Substitutions in a minibinder against the methyltransferase TrmJ

The binder covers a mostly helical surface in the C-terminal part of TrmJ, a bacterial tRNA (cytidine/uridine-2'-O-)-methyltransferase, where hydrophobic side chains lie among charged ones. Every structure and every effect on binding described here is computed, and none is measured.

The target sequence is MNLNSIRIILVATSHPGNIGSTARAMKTMGLKSLYLVKPKSFPDLRAQEMAAGADDLLESAVVTESLDNALVGCQLILGTSARPRGISLPGLTPSSCADLVNQQADNTEIAIVFGREHAGLTNEELLKCHYHINIPSNPEYSSLNLAQAVQIITYELRMKLLAPKAEVALRQDDYATAEEIEQFYEHLKEVFIKIQFLKASNPRRLMQRVRRLFNRVSLEKMEVNLLRGMLSQVQKSIEWASKRGRSEHDH

The 88-residue binder starts as RRRRRFDYDDDDDYDDDLREYLSSSGSPRDFFVDFFASLFRRWLRSTRSSGSYDDDDLDDFFFIVRFFADRGGVDDFDDFFAALLAAA

A model of the two together, with the target as the first chain:
């Protein structure tokens, strides 16, 4: 496990004090990579005040306009969710999340994504994730602050770092990156439109189900390339049939 | 410009590649069985940790697999899917 290859991503955080508290939680556990997607107020003095000795993480934080930009280069994407919202992602506890992360090659680029303080991640944002993390809590009082959630998950990561390593490692070079997977989905959508599998009446629902399917498979780079090669063959076949249909005749 | 190349390092027509595959390694059906059985096993492992999947999830998987297999020359899908499940 390499904590330097793990991105903590906060999406649309509304209270800058939570950003500062997150940076502090990260630093206590040895994480350094903070990404902020469309924060409502950053940089902000309230974040600096809550960061205490973790101002360096705020200074090095990457601010992006979209979650897609924050996910560039990531090979494993873990979203946080209090409960399912009509999308069935494979679920993890903080401990089993840390087990999964510890099974990766040390240079695997990993994203752990946290949503808005009260609303969490949207369904569209969760569809970009391979797994979701649910923090088990007291069912009689389950309210958990954003920085507290970060602290719990990063603590479990650190506990696995301190334990003897498992022998099984998944190689970084084997897994497709987020942008490679998104290119595959766009390519598949383009082909589905051409062959009329996607109709104007409900195109988004099919692609959402396709994403749910393939995000669970953990596609490797070579598998993505093979699937895209098959899609290119379909497009080539359509193009060839179109050329025959113009002014060409059969012999 | 009578044919196009994929991102893979293929120099020849798919018909030529498919004929070579059938003669030396097996049929297109066997290739797709092995490829999608590997994906299906990984899909099953990921869904075991979530504790659930349903018939709609299986239908979605087989819809996508059928799309690719059909375009790859598989024409007996009952046999194909039986072999895929046995290999998984």
């Amino acid at each position: 496990m390499n904590l330097n290859s793990i991105r903590i991503i906060l999406v649309a955080t509304s209270h800058p004090g939570n950003i500062g508290s997150t940076a502090r939680a990260m630093k206590t556990m040895g994480l350094k990579s903070l990404y902020l997607v469309k924060p409502k107020s950053f940089p902000d003095l309230r974040a600096q005040e809550m960061a205490a000795g973790a101002d360096d993480l705020l200074e090095s934080a990457v601010v992006t306009e979209s979650l897609d930009n924050a996910l560039v280069g990531c090979q494993l994407i873990l979203g946080t969710s209090a409960r399912p919202r009509g999308i069935s992602l494979p679920g993890l506890t903080p401990s089993s999340c840390a087990d999964l992360v510890n099974q990766q090659a040390d240079n695997t680029e990993i994203a752990i994504v946290f949503g808005r303080e009260h609303a969490g991640l949207t369904n569209e944002e969760l569809l970009k994730c391979h797994y979701h993390i649910n923090i088990p809590s007291n069912p009689e009082y389950s309210s958990l602050n954003l920085a507290q959630a970060v602290q719990i998950i990063t603590y479990e990561l650190r506990m696995k770092l301190l334990a003897p390593k498992a022998e099984v490692a998944l190689r970084q070079d084997d897994y497709a990156t987020a942008e490679e997977i998104e290119q595959f989905y766009e390519h598949l959508k383009e082909v589905f439109i051409k062959i009329q599998f996607l109709k104007a009446s409900n195109p988004r629902r099919l692609m959402q189900r396709v994403r749910r399917l393939f995000n669970r498979v953990s596609l490797e780079k070579m598998e993505v390339n093979l699937l895209r090669g098959m899609l290119s063959q379909v497009q080539k076949s359509i193009e060839w049939a179109s050329k025959r249909g113009r002014s060409e005749h059969d012999h | 410009r009578r044919r196009r190349r994929f991102d893979y390092d293929d120099d020849d027509d798919y018909d030529d590649d498919l004929r070579e595959y059938l003669s030396s390694s097996g049929s297109p059906r066997d290739f797709f069985v092995d490829f999608f059985a590997s994906l299906f096993r990984r899909w099953l492992r990921s869904t075991r940790s979530s504790g659930s999947y349903d018939d709609d999830d299986l239908d979605d998987f087989f819809f996508i697999v059928r799309f690719f297999a059909d375009r790859g020359g598989v024409d007996d899908f009952d046999d194909f899917f039986a072999a895929l499940l046995a290999a998984a």

Each mutant is made from the incumbent, the best design so far, and compared with it. The starting design is the first incumbent.

Is predicted binding enhanced by R3K/S50A, in which the binder's R3 has no regular partner and its loop residue S50 rests against the target's P90? No, it is essentially unaltered, and the incumbent stays. K3 finds no partner either, and A50 only grazes the target's G91. The serine hydroxyl seems dispensable in this design.

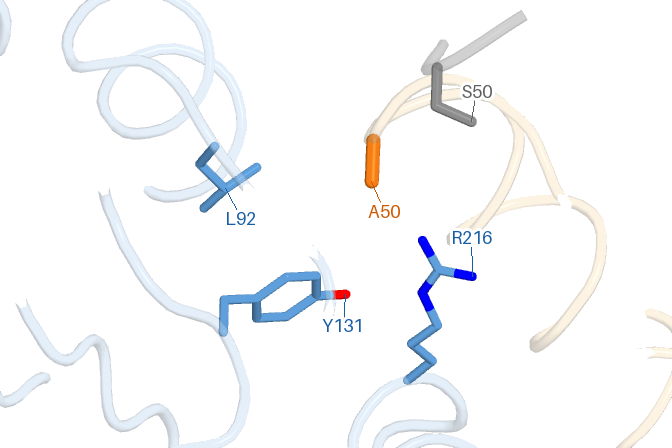
S50A near the target's L92, Y131 and R216, with the old side chain gray, the new one orange and target residues blue. The close-ups each come from a single predicted structure, whose polar contacts are dashed; the text counts only contacts that most of the models share.

Is F68T, which replaces a helix 3 ring lying against the target's L227, M230 and L231, a neutral change? No, it is predicted to be very detrimental, and the mutant cannot be placed on the target with confidence. A small, partly polar threonine probably leaves this hydrophobic site unfilled.

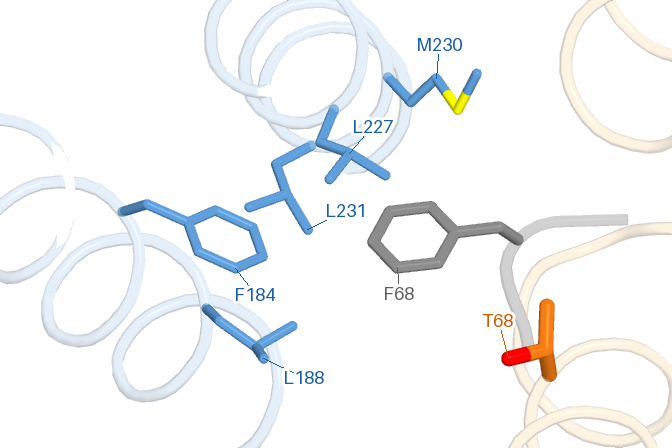
F68T overlaid on the earlier pose, with the target's L227, M230 and L231.

The binder's R42, in helix 2, forms a salt bridge with the target's E223 and a hydrogen bond to the S218 backbone, while its D56 just brushes the target's R209. Would you expect R42N/D56N to loosen the hold? Yes, the modelled hold loosens greatly, and no reliable pose emerges. Asparagine lacks arginine's charge and reach, making R42N the likelier cause, though neither substitution is tried alone.

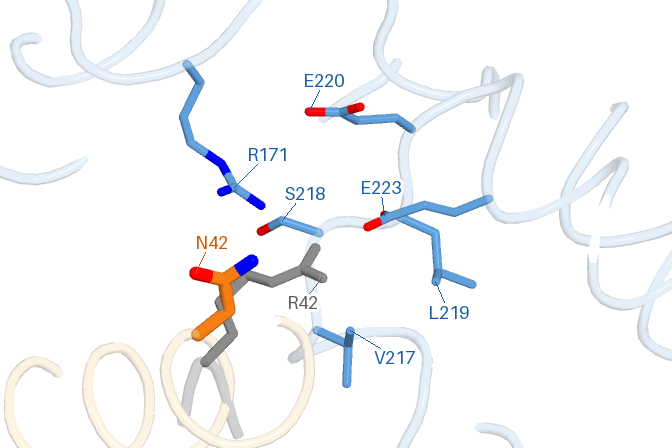
R42N beside the target's S218 and E223.

Does Y8F, at a binder loop position with no lasting target contact, enhance binding? No, predicted binding is essentially unaltered, so Y8 is kept. F8 also stays free of the target, and the lost hydroxyl presumably had little to do there.

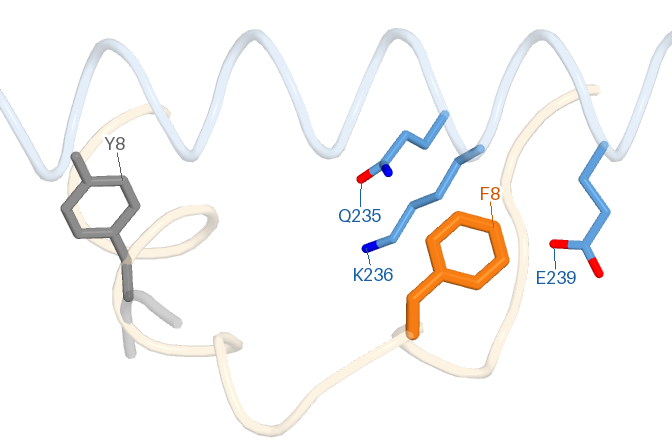
Y8F with the target's Q235, K236 and E239.

In helix 3, the binder's F61 leans on the target's L213, and F68 meets L227, M230 and L231. Is F61Q/F68W neutral for binding? No, the prediction is strongly detrimental, with no trustworthy pose. Glutamine puts a polar group by a leucine, and tryptophan may be too bulky for the site at 68. Either could be responsible.

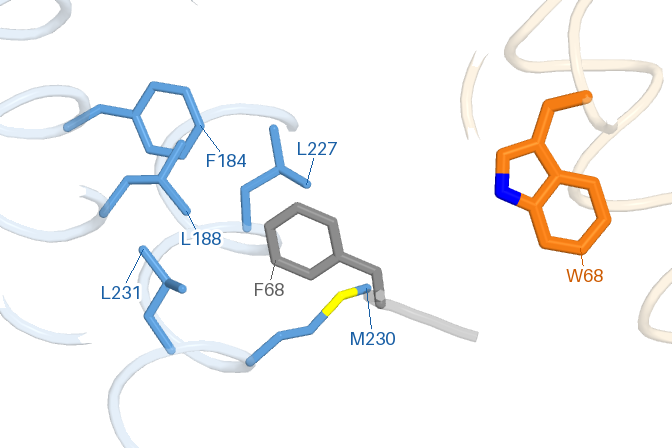
F68W overlaid on the earlier pose, among the target's F184, L227, M230 and L231.

Would you expect L39W to loosen the hold, given that the binder's L39 in helix 2 nestles against the target's V217 and L219? Yes, the predicted hold loosens. W39 keeps V217 and reaches L213 and F214 but gives up L219, while the binder's T47 gains a hydrogen bond to the target's R216. The larger ring apparently fits less well than leucine, despite its new neighbours.

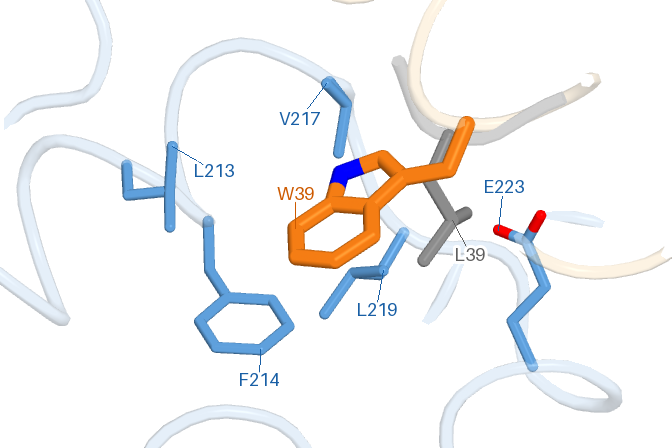
L39W with the target's L213, F214, V217 and L219.

Is binding enhanced by F61Y/F63Y, which adds hydroxyls to the helix 3 rings touching the target's L213 and F197, respectively? No, computed binding is diminished. Both tyrosines keep those partners, so the contacts do not explain the loss. One possibility is the cost of taking a hydroxyl out of water beside hydrophobic residues.

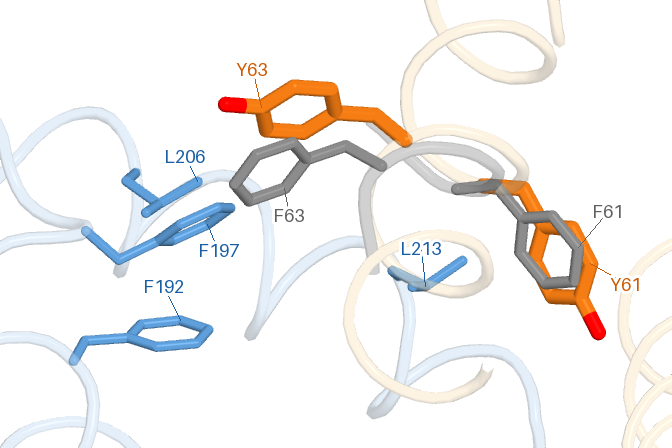
F61Y and F63Y near the target's L213 and F197.

Is F35R a neutral change, when the binder's F35 in helix 2 spans the target's E223, L226 and L227? No, it is predicted to be highly detrimental. R35 retains only L226 and forms no salt bridge with E223. The binder shifts, bringing its D11 into a salt bridge with the target's K236 and its Y14 against L226 and M230. These additions evidently cannot make up for exchanging a well-seated ring for a charge.

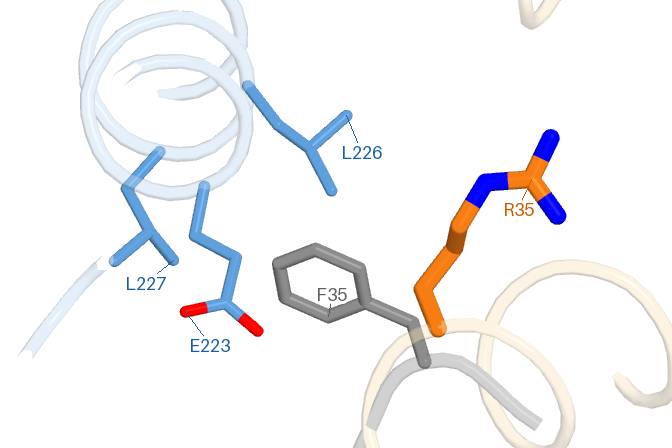
F35R beside the target's E223, L226 and L227.

Would you expect T47F to loosen the hold, where the binder's T47 in helix 2 sits against the target's R216? No, the predicted hold tightens, and this mutant becomes the incumbent. F47 has the same partner. A ring offers a broader surface to the long arginine side chain and can attract its positive charge, either of which could explain the gain.

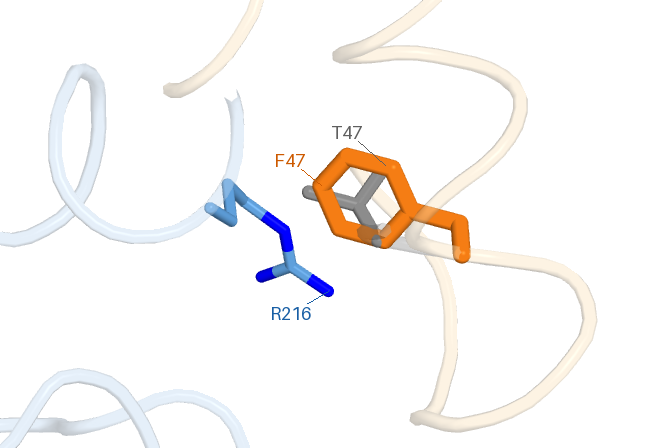
T47F next to the target's R216.

In the new incumbent, the binder's R4 has no consistent target contact, and F63 lies against the target's F197. Does R4N/F63Y enhance binding? No, the computed result is essentially unaltered, and neither substitution is kept. N4 stays free, Y63 keeps F197, and the binder's D15 gains a hydrogen bond to the target's Q233. This suggests F61Y was the costly half of F61Y/F63Y, though the background now differs.

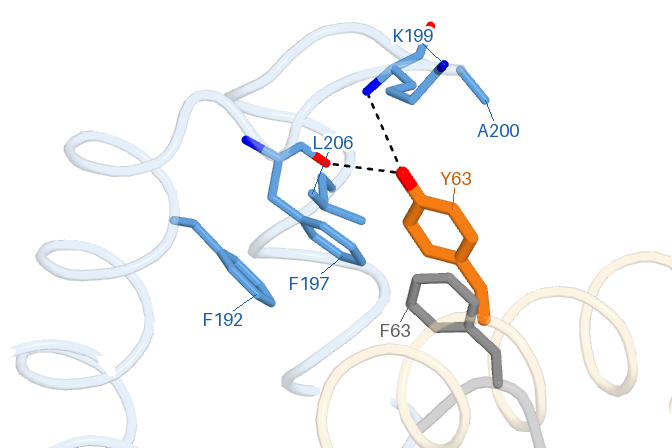
F63Y with the target's F192, F197 and L206.

The binder's F68 now touches the target's F184 as well as L227, M230 and L231. Is F68Y neutral? No, it is predicted to be severely detrimental, and the binder has no dependable pose. The added hydroxyl probably finds neither room nor a polar partner. Together with F68T, this points to a site that is selective for both size and nonpolar character.

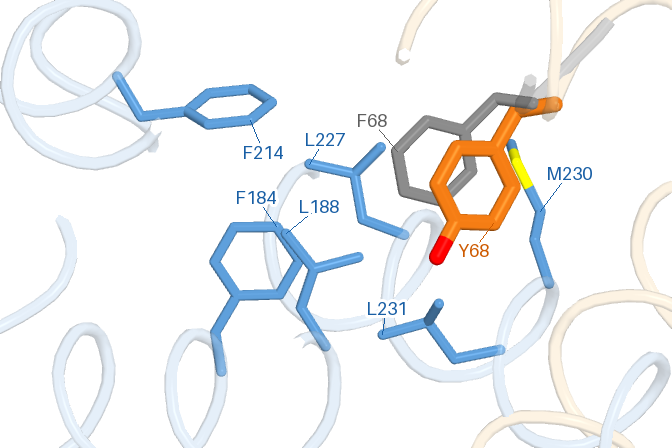
F68Y overlaid on the earlier pose, with the target's F184, L227, M230 and L231.

In helix 1, the binder's D15 skims the target's Q233, and Y21 lies against M222 and L226. Would you expect D15E/Y21K to loosen the hold? No, the modelled hold tightens, and both substitutions join F47 in a new incumbent. E15 meets the target's S232, Q233 and K236, forming a salt bridge with the lysine. K21 keeps only L226, and the binder's L18 gains contact with Q233. Glutamate's extra reach is a plausible reason, but the two substitutions are not separated.

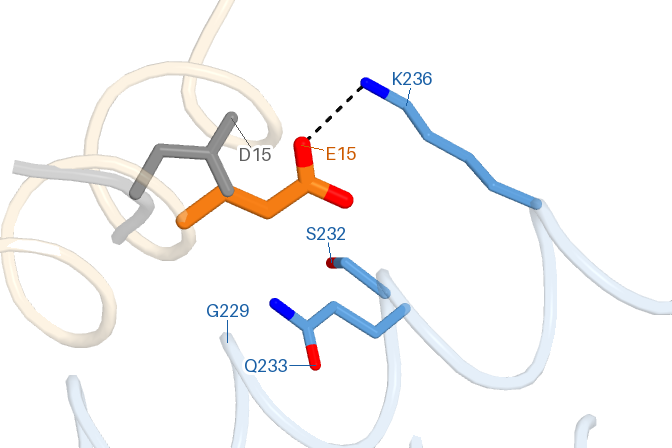
D15E with the target's S232, Q233 and K236.

Is binding enhanced by R3A, which shortens a binder loop residue that only brushes the target's E190? No, predicted binding is essentially unaltered, and R3 stays. A3 has no regular partner, suggesting that the glancing contact was worth little.

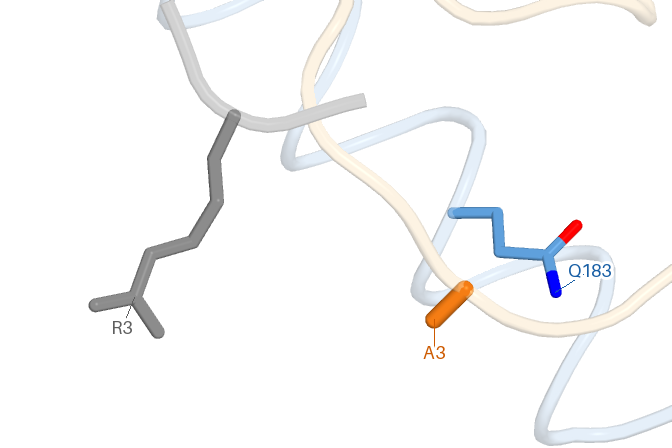
R3A near the target's Q183.

The binder's F31, in helix 2, covers the target's L226 and M230, while D60 in helix 3 forms a salt bridge with R209. Is F31I/D60S a neutral change? No, it is very detrimental in the prediction. I31 loses steady contact, and S60 touches R209 without the charge pairing. The binder's Y14 gains the target's G229, but K21 loses L226, F35 loses M230, and S50 loses a backbone hydrogen bond to R216. Both the missing ring and the missing charge may contribute.

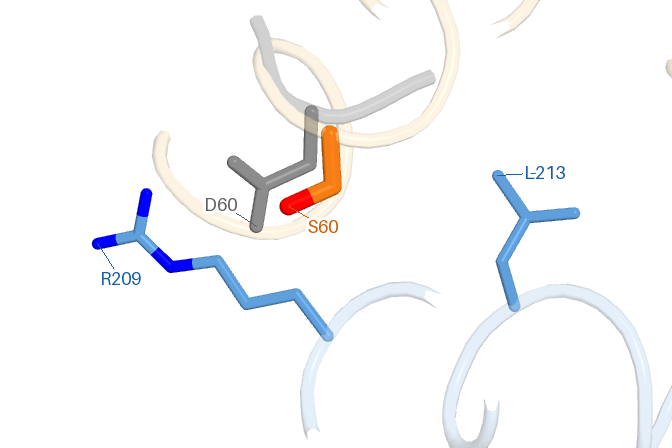
D60S beside the target's R209 and L213.

Would you expect F47Q/I64T to loosen the hold, with the binder's F47 against the target's R216 and its I64, in helix 3, amid F192, V210, L213 and F214? Yes, the predicted hold loosens sharply. Q47 hardly reaches R216, and T64 keeps only L213 and F214. The binder's D57 gains a salt bridge with R216, but S50 loses both the target's Y131 and its backbone hydrogen bond to R216. Each substitution removes nonpolar surface, so both may share in the loss.

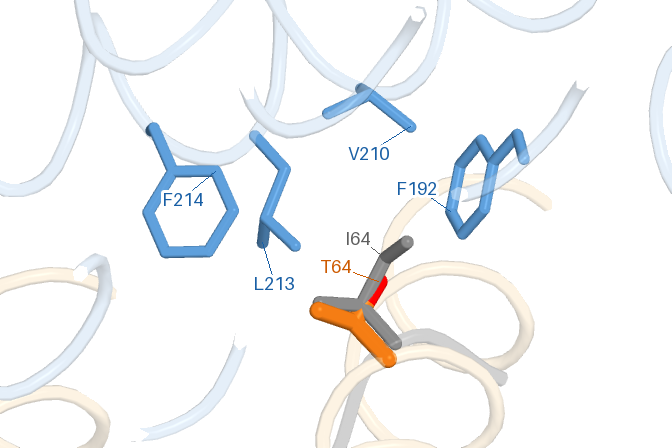
I64T among the target's F192, V210, L213 and F214.

The binder's loop residue R5 has no stable partner, whereas F67 in helix 3 sits among the target's F192, I195, F197 and L231. Does R5N/F67Y enhance binding? No, computed binding is greatly diminished. N5 grazes the target's Q183, and Y67 loses F197 and L231. The binder's F31 and F35 also leave M230, and the S50 backbone bond to R216 disappears. A hydroxyl disturbing a hydrophobic pocket is the likelier cause, although F67Y is not tried alone.

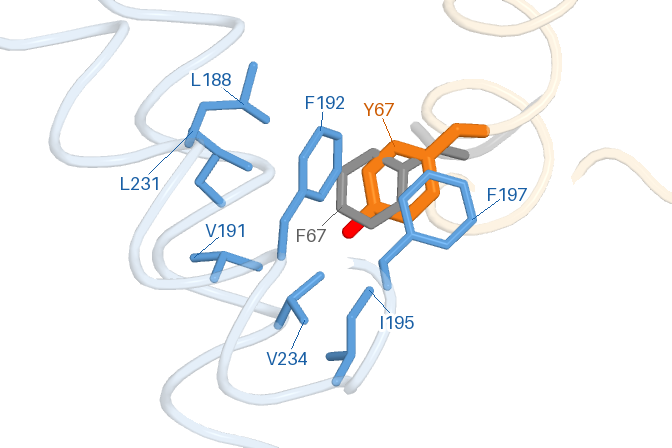
F67Y with the target's F192, I195, F197 and L231.

Is R3Q/D17Q neutral, given that the binder's R3 glances off the target's E190, and its D17 in helix 1 touches M222 and hydrogen-bonds to N225? Yes, it is predicted to be neutral, and the incumbent stands. Q3 has no regular partner. Q17 leaves M222 but rests on N225 and keeps the hydrogen bond, while the binder's I64 loses the target's F192. An amide can apparently do the acid's job here.

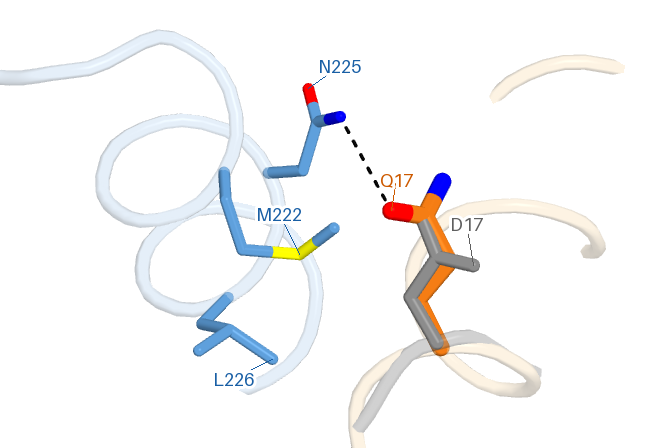
D17Q with the target's M222, N225 and L226.

The best design overall carries D15E/Y21K/T47F. Its predicted binding is far better than the starting design's, and its interface is modelled with confidence.

Its sequence is RRRRRFDYDDDDDYEDDLREKLSSSGSPRDFFVDFFASLFRRWLRSFRSSGSYDDDDLDDFFFIVRFFADRGGVDDFDDFFAALLAAA

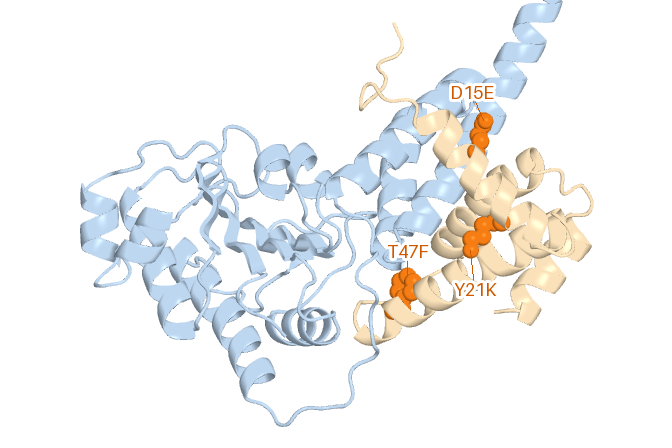
The final complex, with the target pale blue, the binder pale orange and the side chains that differ from the start as orange spheres.

What, then, does this target want from a binder? The predictions favor a closely fitted hydrophobic core. The clearest cases are the binder's F68, against the target's F184, L227, M230 and L231, and its F35, against L226 and L227. Leucine suits position 39, by the target's V217 and L219, better than tryptophan. Paired substitutions suggest, less directly, keeping the binder's F31, F61, I64 and F67.

Around that core, the predictions favor phenylalanine at binder position 47 against the target's R216. They also support complementary charges, though only through paired substitutions: the binder's R42 with the target's E223, D60 with R209, and E15, introduced alongside K21, with K236. Binder positions 3, 4, 8, 17, 50 and 63 appear to tolerate the replacements tried.

The predictions argue against putting charges or hydroxyls into the core, shrinking its side chains, or adding bulk where a residue already fits. New contacts at the edge do not appear to repay a disturbed centre.